# Sequence changes in a nanobody against a Lambovirus zinc finger protein

The target was a DNA-binding phage zinc finger domain-containing protein from Lambovirus, and the binder was a nanobody. No effect described here was measured: structures were computed, and each change in binding was inferred from how a structure prediction model scored the interface.

Target sequence: MQQDVINVTCPRCKARPGEQCGGRAKLDMAGNRIHAARASRYCEAFNLAVDAWGHLKISAENVSLGQTDPKRIAYHREQFSKKMDKVRALI

Starting nanobody sequence: EVQLVESGGGLVQAGDSLRLSCTASGRTSSFYPMAWFRQAPGKEREFVSVIFPFVSVADYADSVRGRFSISADSAKNTVYLQMNSLKPEDTAVYYCAVGTSFNANLLDKPEGYDHWGQGTQVTVSS

Predicted complex (target, then binder):
């Protein structure tokens, strides 16, 4: 979770995935130099991904329970895809 | 560019276990799904398993459910496929793939994946 922050482009210094931030960046628990803005962007992406995954789980649970309203299943799958597109834009 | 390298294939006997590894390099993220597909001679590539590494949630083809287990080590950018109770029908070239499309309806289809490894041969003798 926290180790994945370095794999997001920093919005402040533009450090690429895998590269440490420059300038006045703080050290994280793994010893990487990380701007706070980079960590915030990762947390935003992570929370969206968790929310998106929740929709996919609801869709799968409805099918396994035989509650196969196509509109409800399609809604949750659409929410998953839309939220993961936002995740892609953040990272 | 993403590059994927599979390893761990080999020749085993029915009932044996084998563990495949796939290491990703280049622009990667734990938010992207990673999957295993396999292709037997004369057949189409078929879905085996997928994982979302950021939440460690996985899914499987019915033919391998209960026998295979997919896992991820995000610190190493590596995904594993633990294959237990192997059968001759599991004989195939196994491919690792990474998707950058998040279409839920394509997760079990090759069209949902943009980058592929070279494959590793698994042969299960009776």
């Amino acid at each position: 979770m926290q180790q994945d922050v370095i794999n997001v482009t920093c919005p402040r210094c533009k450090a690429r995935p895998g590269e440490q931030c420059g300038g006045r960046a703080k050290l994280d628990m793994a010893g990487n130099r990380i701007h706070a803005a980079r960590a915030s962007r990762y947390c935003e992406a992570f929370n969206l991904a968790v929310d998106a995954w929740g929709h996919l789980k609801i869709s799968a649970e409805n099918v396994s329970l035989g509650q196969t309203d196509p509109k409800r299943i399609a809604y949750h799958r659409e929410q998953f895809s839309k939220k993961m597109d936002k995740v892609r834009a953040l990272i | 560019e993403v590059q994927l390298v599979e390893s761990g294939g080999g020749l085993v006997q029915a009932g044996d276990s084998l563990r495949l590894s796939c290491t990703a390099s280049g622009r990667t993220s734990s938010f992207y799904p990673m999957a295993w597909f396999r292709q037997a001679p004369g057949k189409e590539r078929e879905f085996v398993s997928v994982i979302f590494p950021f939440v460690s949630v996985a899914d499987y083809a019915d033919s391998v459910r209960g026998r295979f287990s997919i896992s991820a080590d995000s610190a190493k950018n590596t995904v594993y496929l633990q294959m237990n109770s192997l059968k001759p029908e599991d004989t195939a070239v196994y491919y690792c793939a990474v998707g950058t499309s998040f279409n839920a309806n394509l997760l079990d289809k090759p069209e949902g994946y943009d980058h592929w490894g070279q494959g590793t041969q698994v042969t299960v003798s009776s």

Residues were numbered sequentially along each chain, not by an antibody scheme. The modelled site was mostly helical on the target. It combined a nonpolar groove (Tyr42, Ala45, Phe46, Ala49, Val87, Ile91), a neighbouring surface around Trp53 and Phe80, and two basic residues, Arg77 and Arg88. In the starting nanobody, Phe31 of CDR1 filled the groove, Phe52, Val55 and Val57 of CDR2 lay against Trp53, and CDR3 reached Arg77, Ser81, Met84 and Arg88. Each mutant below was compared with the current lead, which was at first the starting design.

## 1. Mutant p.Asn105Gly

Asn105, in CDR3, hydrogen-bonded to target Arg77. Glycine removed the side chain that made this bond. Judged against the current lead, the mutant's predicted hold on the target was neither firmer nor looser, and the lead was kept. The mutant's pose was too uncertain for its contacts to be read. The hydrogen bond probably contributed little.

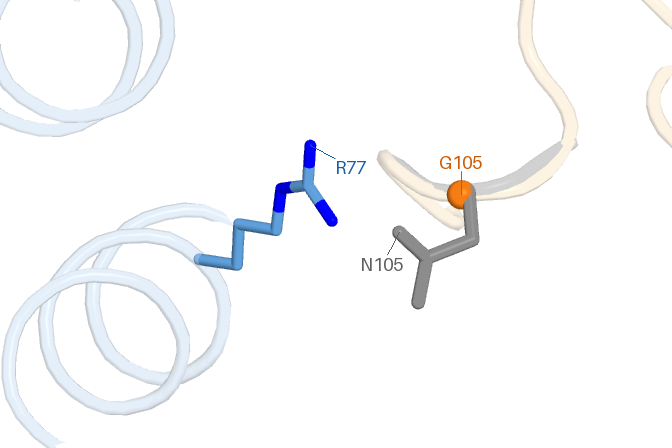
Close-up of p.Asn105Gly, with the old side chain in gray, the new one in orange and target residue Arg77 in blue. Only one of the repeated predictions is pictured each time, with dashes for its possible hydrogen bonds; the discussion ignores those that don't recur across predictions.

## 2. Mutant p.Phe31Ala

Phe31, in CDR1, packed against target Tyr42, Ala45, Phe46, Ala49, Val87 and Ile91. Alanine cut this large aromatic side chain down to a methyl group. Carrying p.Phe31Ala, the complex was predicted to be far more stable than the current lead, and the mutant became the new lead. The pose shifted: Ala31 now lay against Arg88, as did Tyr32, while Phe54 of CDR2 gained Tyr42 and Ala45. Ser30 lost its hydrogen bond to Asp4, and the Thr100 backbone lost its bond to Arg88. The smaller residue may have made room for Phe54 in the groove.

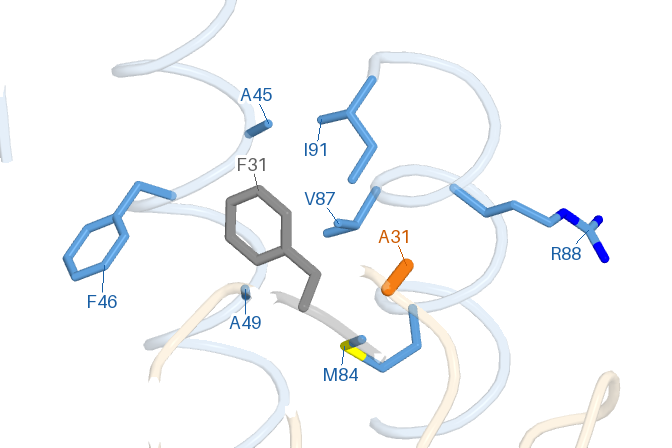
Close-up of p.Phe31Ala with target residues Ala45, Phe46, Ala49, Met84, Val87, Arg88 and Ile91.

## 3. Mutant p.Thr100Ser

Thr100, in CDR3, only grazed target Arg88 in the current lead. Serine kept the hydroxyl group but lost a methyl. Predicted affinity after p.Thr100Ser stood below that of the current lead, which was retained. Ser100 grazed Arg88 just as threonine had, so the contacts did not explain the loss.

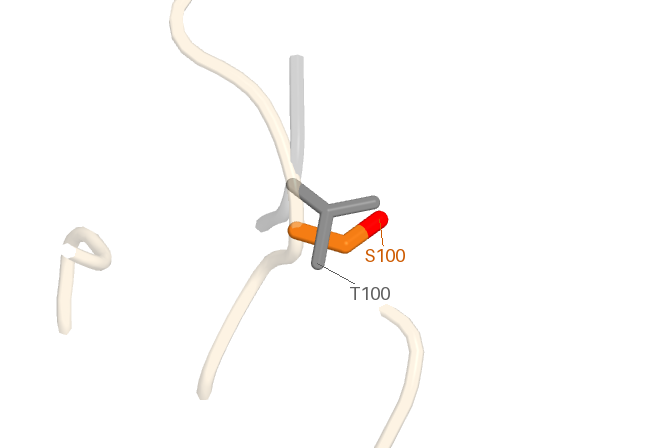
Close-up of p.Thr100Ser, with no target residue close enough to be drawn.

## 4. Mutant p.Tyr32Glu with p.Thr100Ser

Tyr32, in CDR1, packed against target Arg88, which Thr100 again merely grazed. The double mutant placed an acidic residue at position 32 and serine at position 100. Summary for the pair: a predicted improvement, which made it the new lead. Glu32 still packed against Arg88 and also formed a salt bridge with it. The Ser100 backbone hydrogen-bonded to Arg88, and Ser29 packed there too. Val55 lost Ala49, and the Phe102 backbone lost its bond to Ser81. Since p.Thr100Ser alone had been predicted to weaken binding, the gain probably depended on Glu32, whose negative charge suits arginine.

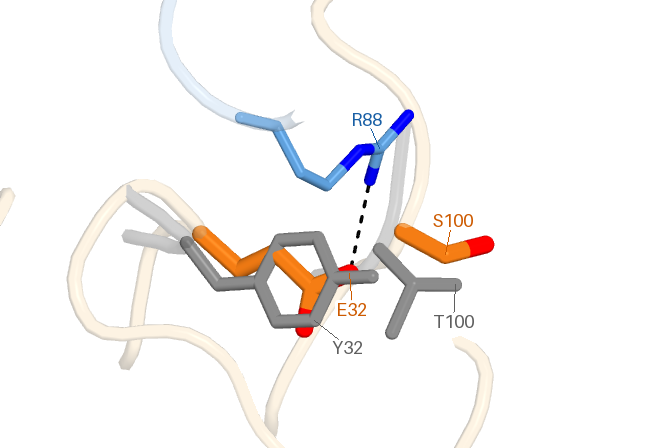
Close-up of p.Tyr32Glu and p.Thr100Ser with target residue Arg88.

## 5. Mutant p.Glu32Tyr with p.Val57Ile and p.Phe102Leu

Glu32 held its salt bridge with target Arg88, Val57 of CDR2 packed against Trp53, and Phe102 of CDR3 covered Ser81, Met84, Asp85 and Arg88. The triple mutant restored tyrosine at 32, enlarged 57 and replaced the aromatic ring at 102 with leucine. The combination was predicted to be strongly unfavorable for binding, and the lead stood. No contacts could be read with confidence. Losing the charge opposite Arg88 may have contributed, but the three changes could not be separated.

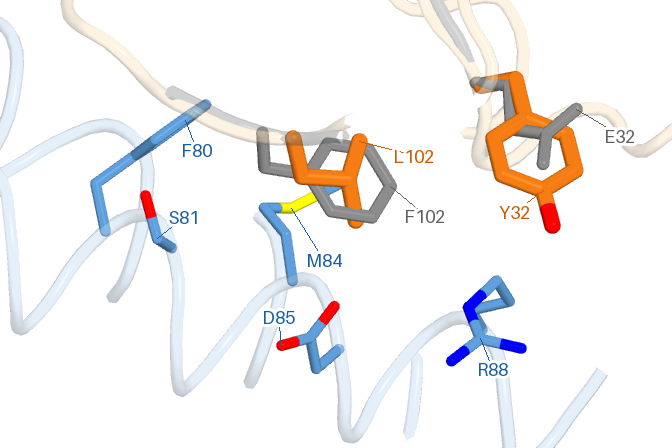
Close-up of p.Phe102Leu and p.Glu32Tyr with target residues Phe80, Ser81, Met84, Asp85 and Arg88.

## 6. Mutant p.Ser29Ala with p.Phe102Ser

Ser29, in CDR1, packed against target Arg88, and Phe102 covered Ser81, Met84, Asp85 and Arg88. The changes removed a hydroxyl group at 29 and an aromatic ring at 102. Judged against the current lead, this mutant's predicted hold on the target was much looser, so the lead was unchanged. The pose shifted, leaving Ser102 against Lys57 and Ala29 without a steady contact. Ala31 and Glu32 both lost Arg88, including the salt bridge. Small, polar serine probably could not replace the broad nonpolar surface of phenylalanine, although p.Ser29Ala may also have mattered.

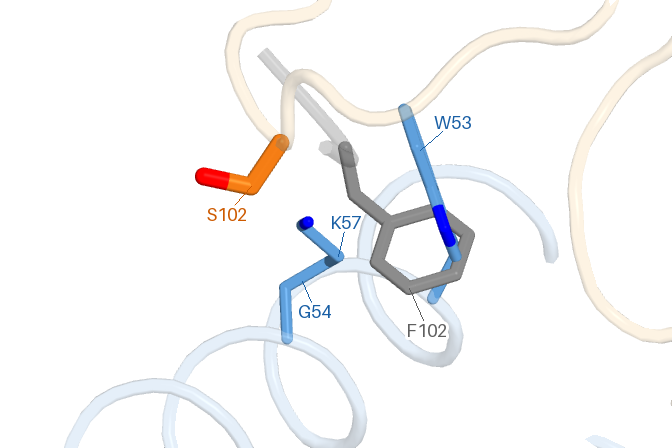
Close-up of p.Phe102Ser, with the old binder laid onto the new pose and target residues Trp53, Gly54 and Lys57 drawn.

## 7. Mutant p.Val55Tyr

Val55, in CDR2, packed against target Phe46 and Trp53. Tyrosine put a much larger, partly polar side chain there. Carrying p.Val55Tyr, the complex was predicted to be far less stable than the current lead, which was kept. The new contacts could not be modelled with confidence. Tyrosine may simply have been too bulky for this position.

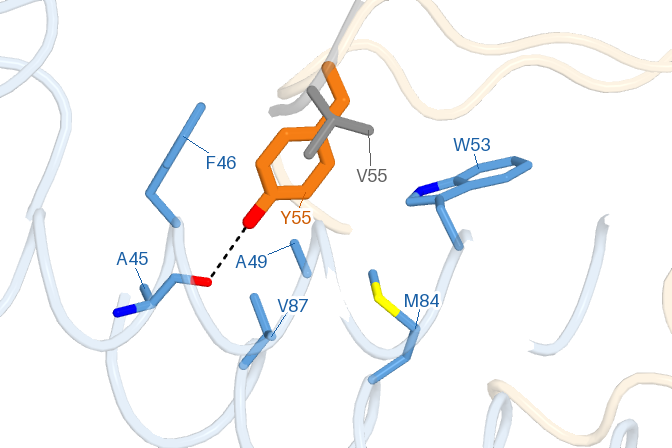
Close-up of p.Val55Tyr with target residues Ala45, Phe46, Ala49, Trp53, Met84 and Val87.

## 8. Mutant p.Phe54Tyr with p.Ser100Leu

Phe54 now filled the target groove, touching Tyr42, Ala45, Phe46, Ala49, Val87 and Ile91, while the Ser100 backbone bonded to Arg88. The changes added a hydroxyl group at 54 and a nonpolar side chain at 100. Predicted affinity after the two changes stood below that of the current lead, which remained in place. The binder adopted a different pose, in which Tyr54 packed against and hydrogen-bonded to Arg88, and Leu100 only skimmed Trp53 and Lys57. The added polarity of tyrosine may have suited the nonpolar groove poorly, but the effect of Leu100 was not isolated.

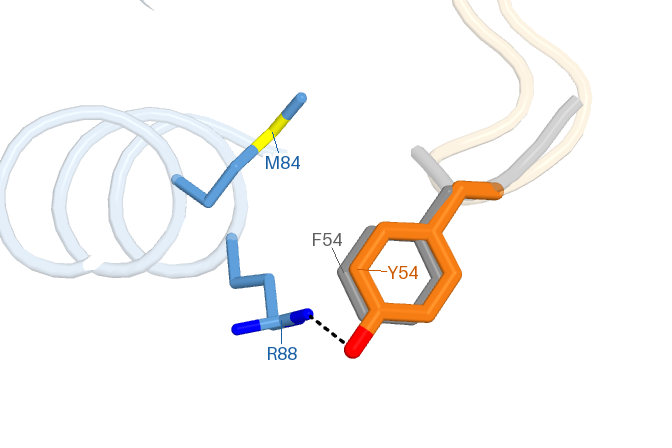
Close-up of p.Phe54Tyr, with the old binder laid onto the new pose and target residues Met84 and Arg88 drawn.

## 9. Mutant p.Ser30Thr with p.Phe54Leu

Ser30, in CDR1, grazed target Ile91, and Phe54 occupied the groove. Threonine was slightly larger at 30, while leucine was nonpolar but lacked a ring at 54. Summary for the pair: a predicted setback, with the lead retained. Leu54 kept only Tyr42 of the six groove contacts. Thr30 skimmed Asn7 and Ile91, Val55 gained Ala49, and Ser29 lost Arg88. Leucine was probably too small to fill the space left by phenylalanine.

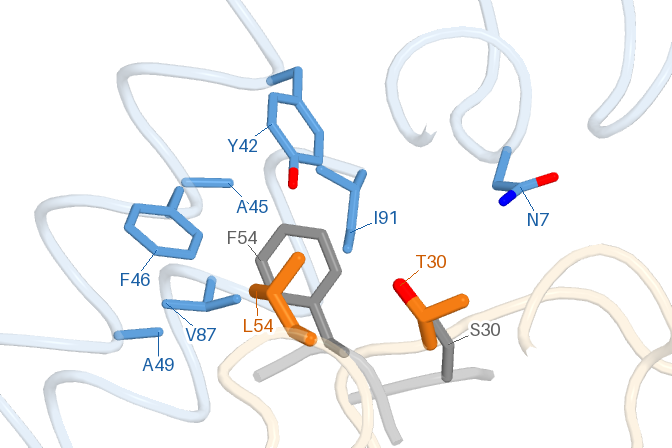
Close-up of p.Phe54Leu and p.Ser30Thr with target residues Asn7, Tyr42, Ala45, Phe46, Ala49, Val87 and Ile91.

## 10. Mutant p.Ala31Asp with p.Phe52Met and p.Val55Ile

Ala31 packed against target Arg88, Phe52 of CDR2 against Trp53 and Phe80, and Val55 against Phe46 and Trp53. The mutant introduced an acid at 31, a flexible nonpolar chain at 52 and one extra methylene group at 55. Together the changes were predicted to be strongly unfavorable for binding, and the lead did not change. No contacts were confidently placed. Loss of the aromatic ring at 52 was one possible cause, but none of the three could be singled out.

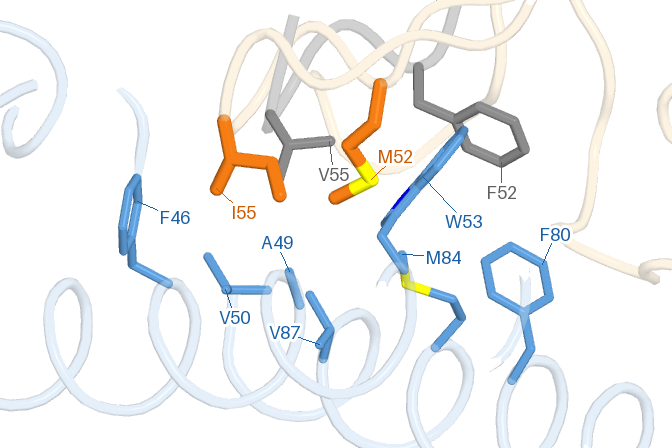
Close-up of p.Val55Ile and p.Phe52Met with target residues Phe46, Ala49, Val50, Trp53, Phe80, Met84 and Val87.

## 11. Mutant p.Phe102Tyr

Phe102 packed against target Ser81, Met84, Asp85 and Arg88. Tyrosine kept the ring and added a hydroxyl group. Judged against the current lead, the mutant's predicted hold on the target was looser, and the lead was kept. Yet Tyr102 retained all four contacts and added Phe80, while Asn105 also packed against Arg77. The contacts therefore left the loss unexplained.

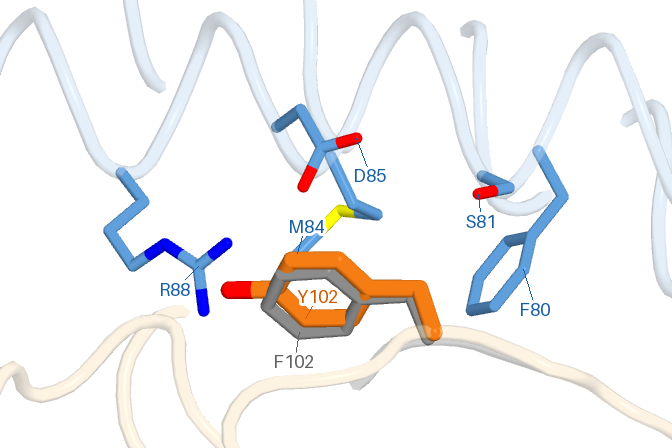
Close-up of p.Phe102Tyr with target residues Phe80, Ser81, Met84, Asp85 and Arg88.

## 12. Mutant p.Phe54Trp

Phe54 still filled the target groove from Tyr42 to Ile91. Tryptophan offered a larger aromatic system. Carrying p.Phe54Trp, the complex was predicted to be far less stable than the current lead, which stood. Trp54 kept every groove contact except Ile91, and CDR3 gained backbone hydrogen bonds from Phe102 and Ala104 to Ser81, as well as packing of Leu107 on Phe80. However, Ser29, Ala31 and Glu32 no longer packed against Arg88. The extra bulk may have pushed CDR1 away from that arginine.

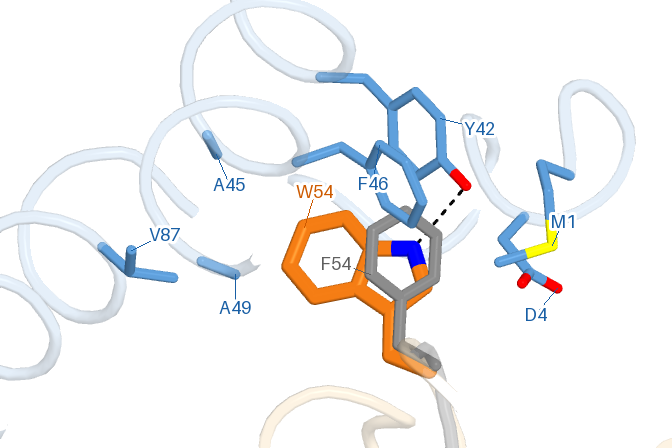
Close-up of p.Phe54Trp, with the old binder laid onto the new pose and target residues Met1, Asp4, Tyr42, Ala45, Phe46, Ala49 and Val87 drawn.

## 13. Mutant p.Ser30Arg with p.Phe54Tyr and p.Leu107Pro

Ser30 grazed target Ile91, Phe54 filled the groove, and Leu107 of CDR3 grazed Leu56. The mutant brought a positive charge to 30, a hydroxyl group to 54 and a rigid proline to 107. Predicted affinity after these changes stood far below that of the current lead, which was unchanged. The new contacts were not reliably resolved. Added polarity at 54 may again have been unhelpful, though the other two changes could equally have contributed.

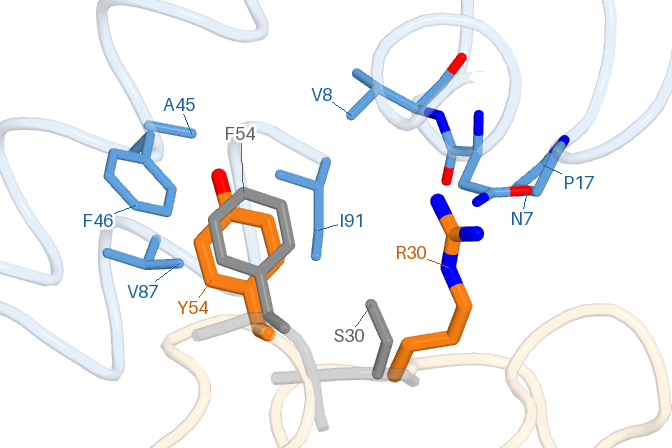
Close-up of p.Phe54Tyr and p.Ser30Arg, with the mutant laid onto the earlier design's pose and target residues Asn7, Val8, Pro17, Ala45, Phe46, Val87 and Ile91 drawn.

## 14. Mutant p.Ser30Phe with p.Asn105Gly

Ser30 grazed target Ile91, and Asn105 hydrogen-bonded to Arg77. The pair put an aromatic ring at 30 and removed the side chain at 105. Summary for the pair: a predicted setback, and the lead was retained. Phe30 merely skimmed Asn7 and Ile91, Gly105 skimmed Arg77, and Leu107 gained packing on Leu56. The large ring at 30 apparently found no firm partner, although the share of each change remained open.

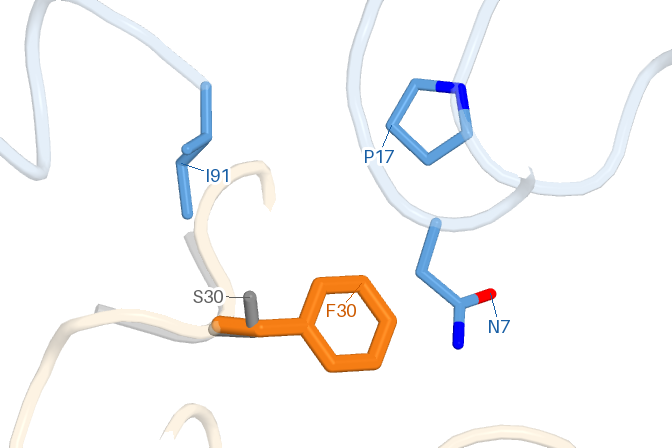
Close-up of p.Ser30Phe with target residues Asn7, Pro17 and Ile91.

## 15. Mutant p.Ser56Gly with p.Val57Gly and p.Asn105Gly

Ser56, in CDR2, had no steady target contact, Val57 packed against target Trp53, and Asn105 bonded to Arg77. All three became glycine. The combination was predicted to be favorable for binding and became the new lead. Gly56 still touched nothing steadily, and Gly57 and Gly105 only grazed Trp53 and Arg77. Val55 exchanged Phe46 for Ala49 and Val50, and Leu107 packed against Leu56. Smaller neighbours may have let Val55 settle differently, but the gain could not be assigned to any one glycine.

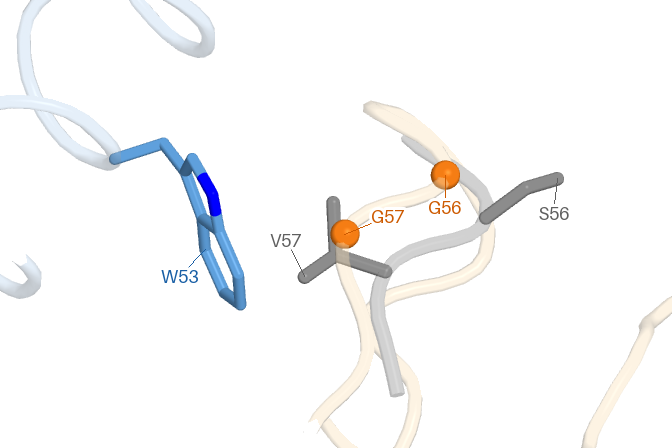
Close-up of p.Val57Gly and p.Ser56Gly with target residue Trp53.

## 16. Mutant p.Ser29Phe with p.Gly57Thr and p.Phe102Leu

Ser29 packed against target Arg88, Gly57 grazed Trp53, and Phe102 covered Phe80, Ser81, Met84, Asp85 and Arg88. The mutant added bulk at 29 and 57 and removed the ring at 102. Judged against the current lead, its predicted hold on the target was much looser, and the lead was kept. No contacts could be assigned confidently. Loss of the aromatic surface at 102 may have played a part, but the changes were not tested separately.

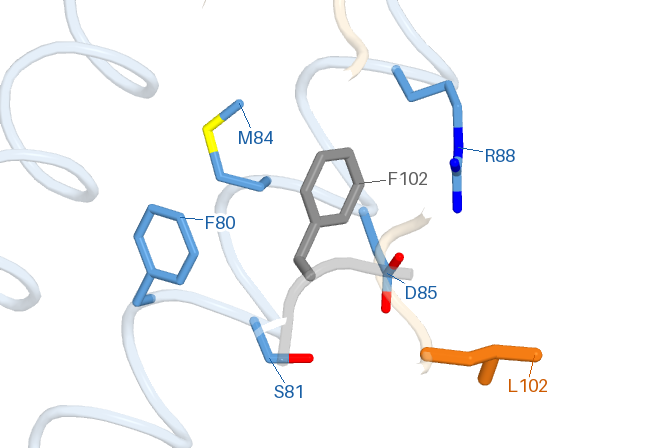
Close-up of p.Phe102Leu, with the mutant laid onto the earlier design's pose and target residues Phe80, Ser81, Met84, Asp85 and Arg88 drawn.

## 17. Mutant p.Ser29Asp with p.Ala31Gly and p.Val55Ile

Ser29 and Ala31 both packed against target Arg88, and Val55 against Ala49 and Val50. The changes added a negative charge at 29, removed a methyl group at 31 and lengthened the side chain at 55. Carrying them, the complex was predicted to be far less stable than the current lead, which was retained. The contacts were again unresolved. Any benefit of an acid near Arg88 was evidently not enough to offset the combined cost, whose source remained unclear.

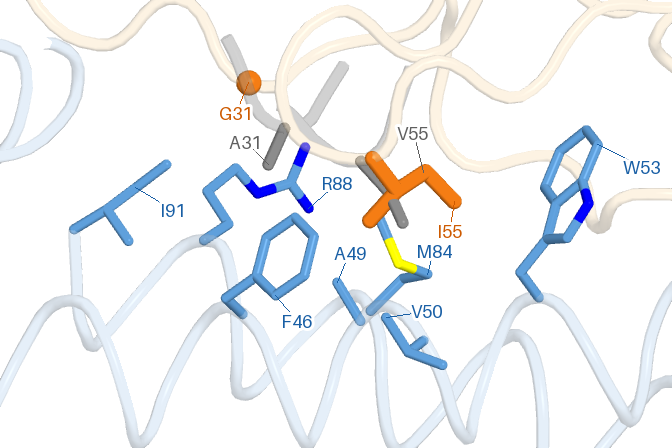
Close-up of p.Val55Ile and p.Ala31Gly, with the mutant laid onto the earlier design's pose and target residues Phe46, Ala49, Val50, Trp53, Met84, Arg88 and Ile91 drawn.

## The final design

The best predicted design was the mutant from section 15. It carried p.Phe31Ala, p.Tyr32Glu, p.Ser56Gly, p.Val57Gly, p.Thr100Ser and p.Asn105Gly, and was predicted to bind far better than the starting nanobody.

Final nanobody sequence: EVQLVESGGGLVQAGDSLRLSCTASGRTSSAEPMAWFRQAPGKEREFVSVIFPFVGGADYADSVRGRFSISADSAKNTVYLQMNSLKPEDTAVYYCAVGSSFNAGLLDKPEGYDHWGQGTQVTVSS

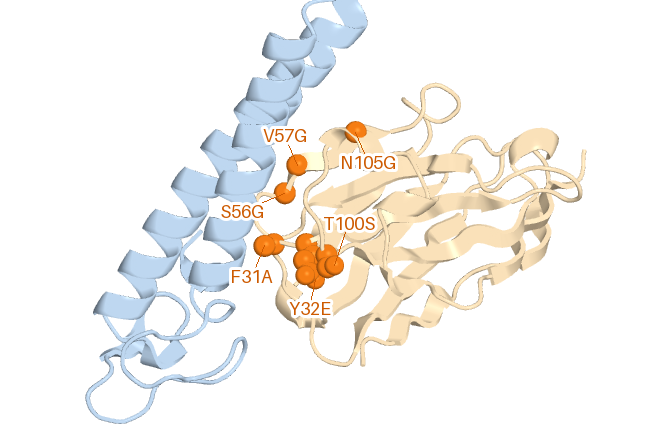
The whole final complex, with the target in pale blue, the binder in pale orange and the side chains that differ from the start as orange spheres.

## What this target wants from a binder

The predictions favored one phenylalanine, at binder position 54, in the target's nonpolar groove. Tryptophan there was predicted to be much worse on its own, and tyrosine and leucine fared poorly in combinations. Alanine at 31 accompanied this arrangement, with the bulk of the original phenylalanine removed.

Around target Arg88, the predictions favored a small CDR1 surface with an acid at 32. Serine at 100 was carried forward only alongside Glu32; before that change, it had been predicted to weaken binding. Phenylalanine was favored at 102, where even tyrosine was predicted to be worse, and leucine and serine appeared only in losing combinations.

Near Trp53, the designs carried forward kept Phe52 and a compact valine at 55. Tyrosine at 55 was predicted to be strongly unfavorable, while the evidence against isoleucine there, and against methionine at 52, came only from combinations. Glycines at 56 and 57 were favored as part of a set. Position 105 appeared tolerant, since its hydrogen bond to Arg77 could be lost without a predicted penalty in the starting design.

The main things to avoid were extra bulk at 55 or 54 and loss of the aromatic ring at 54 or, more tentatively, at 102. Larger residues at 30 also brought no firm contacts where these could be read, though they were never tested alone.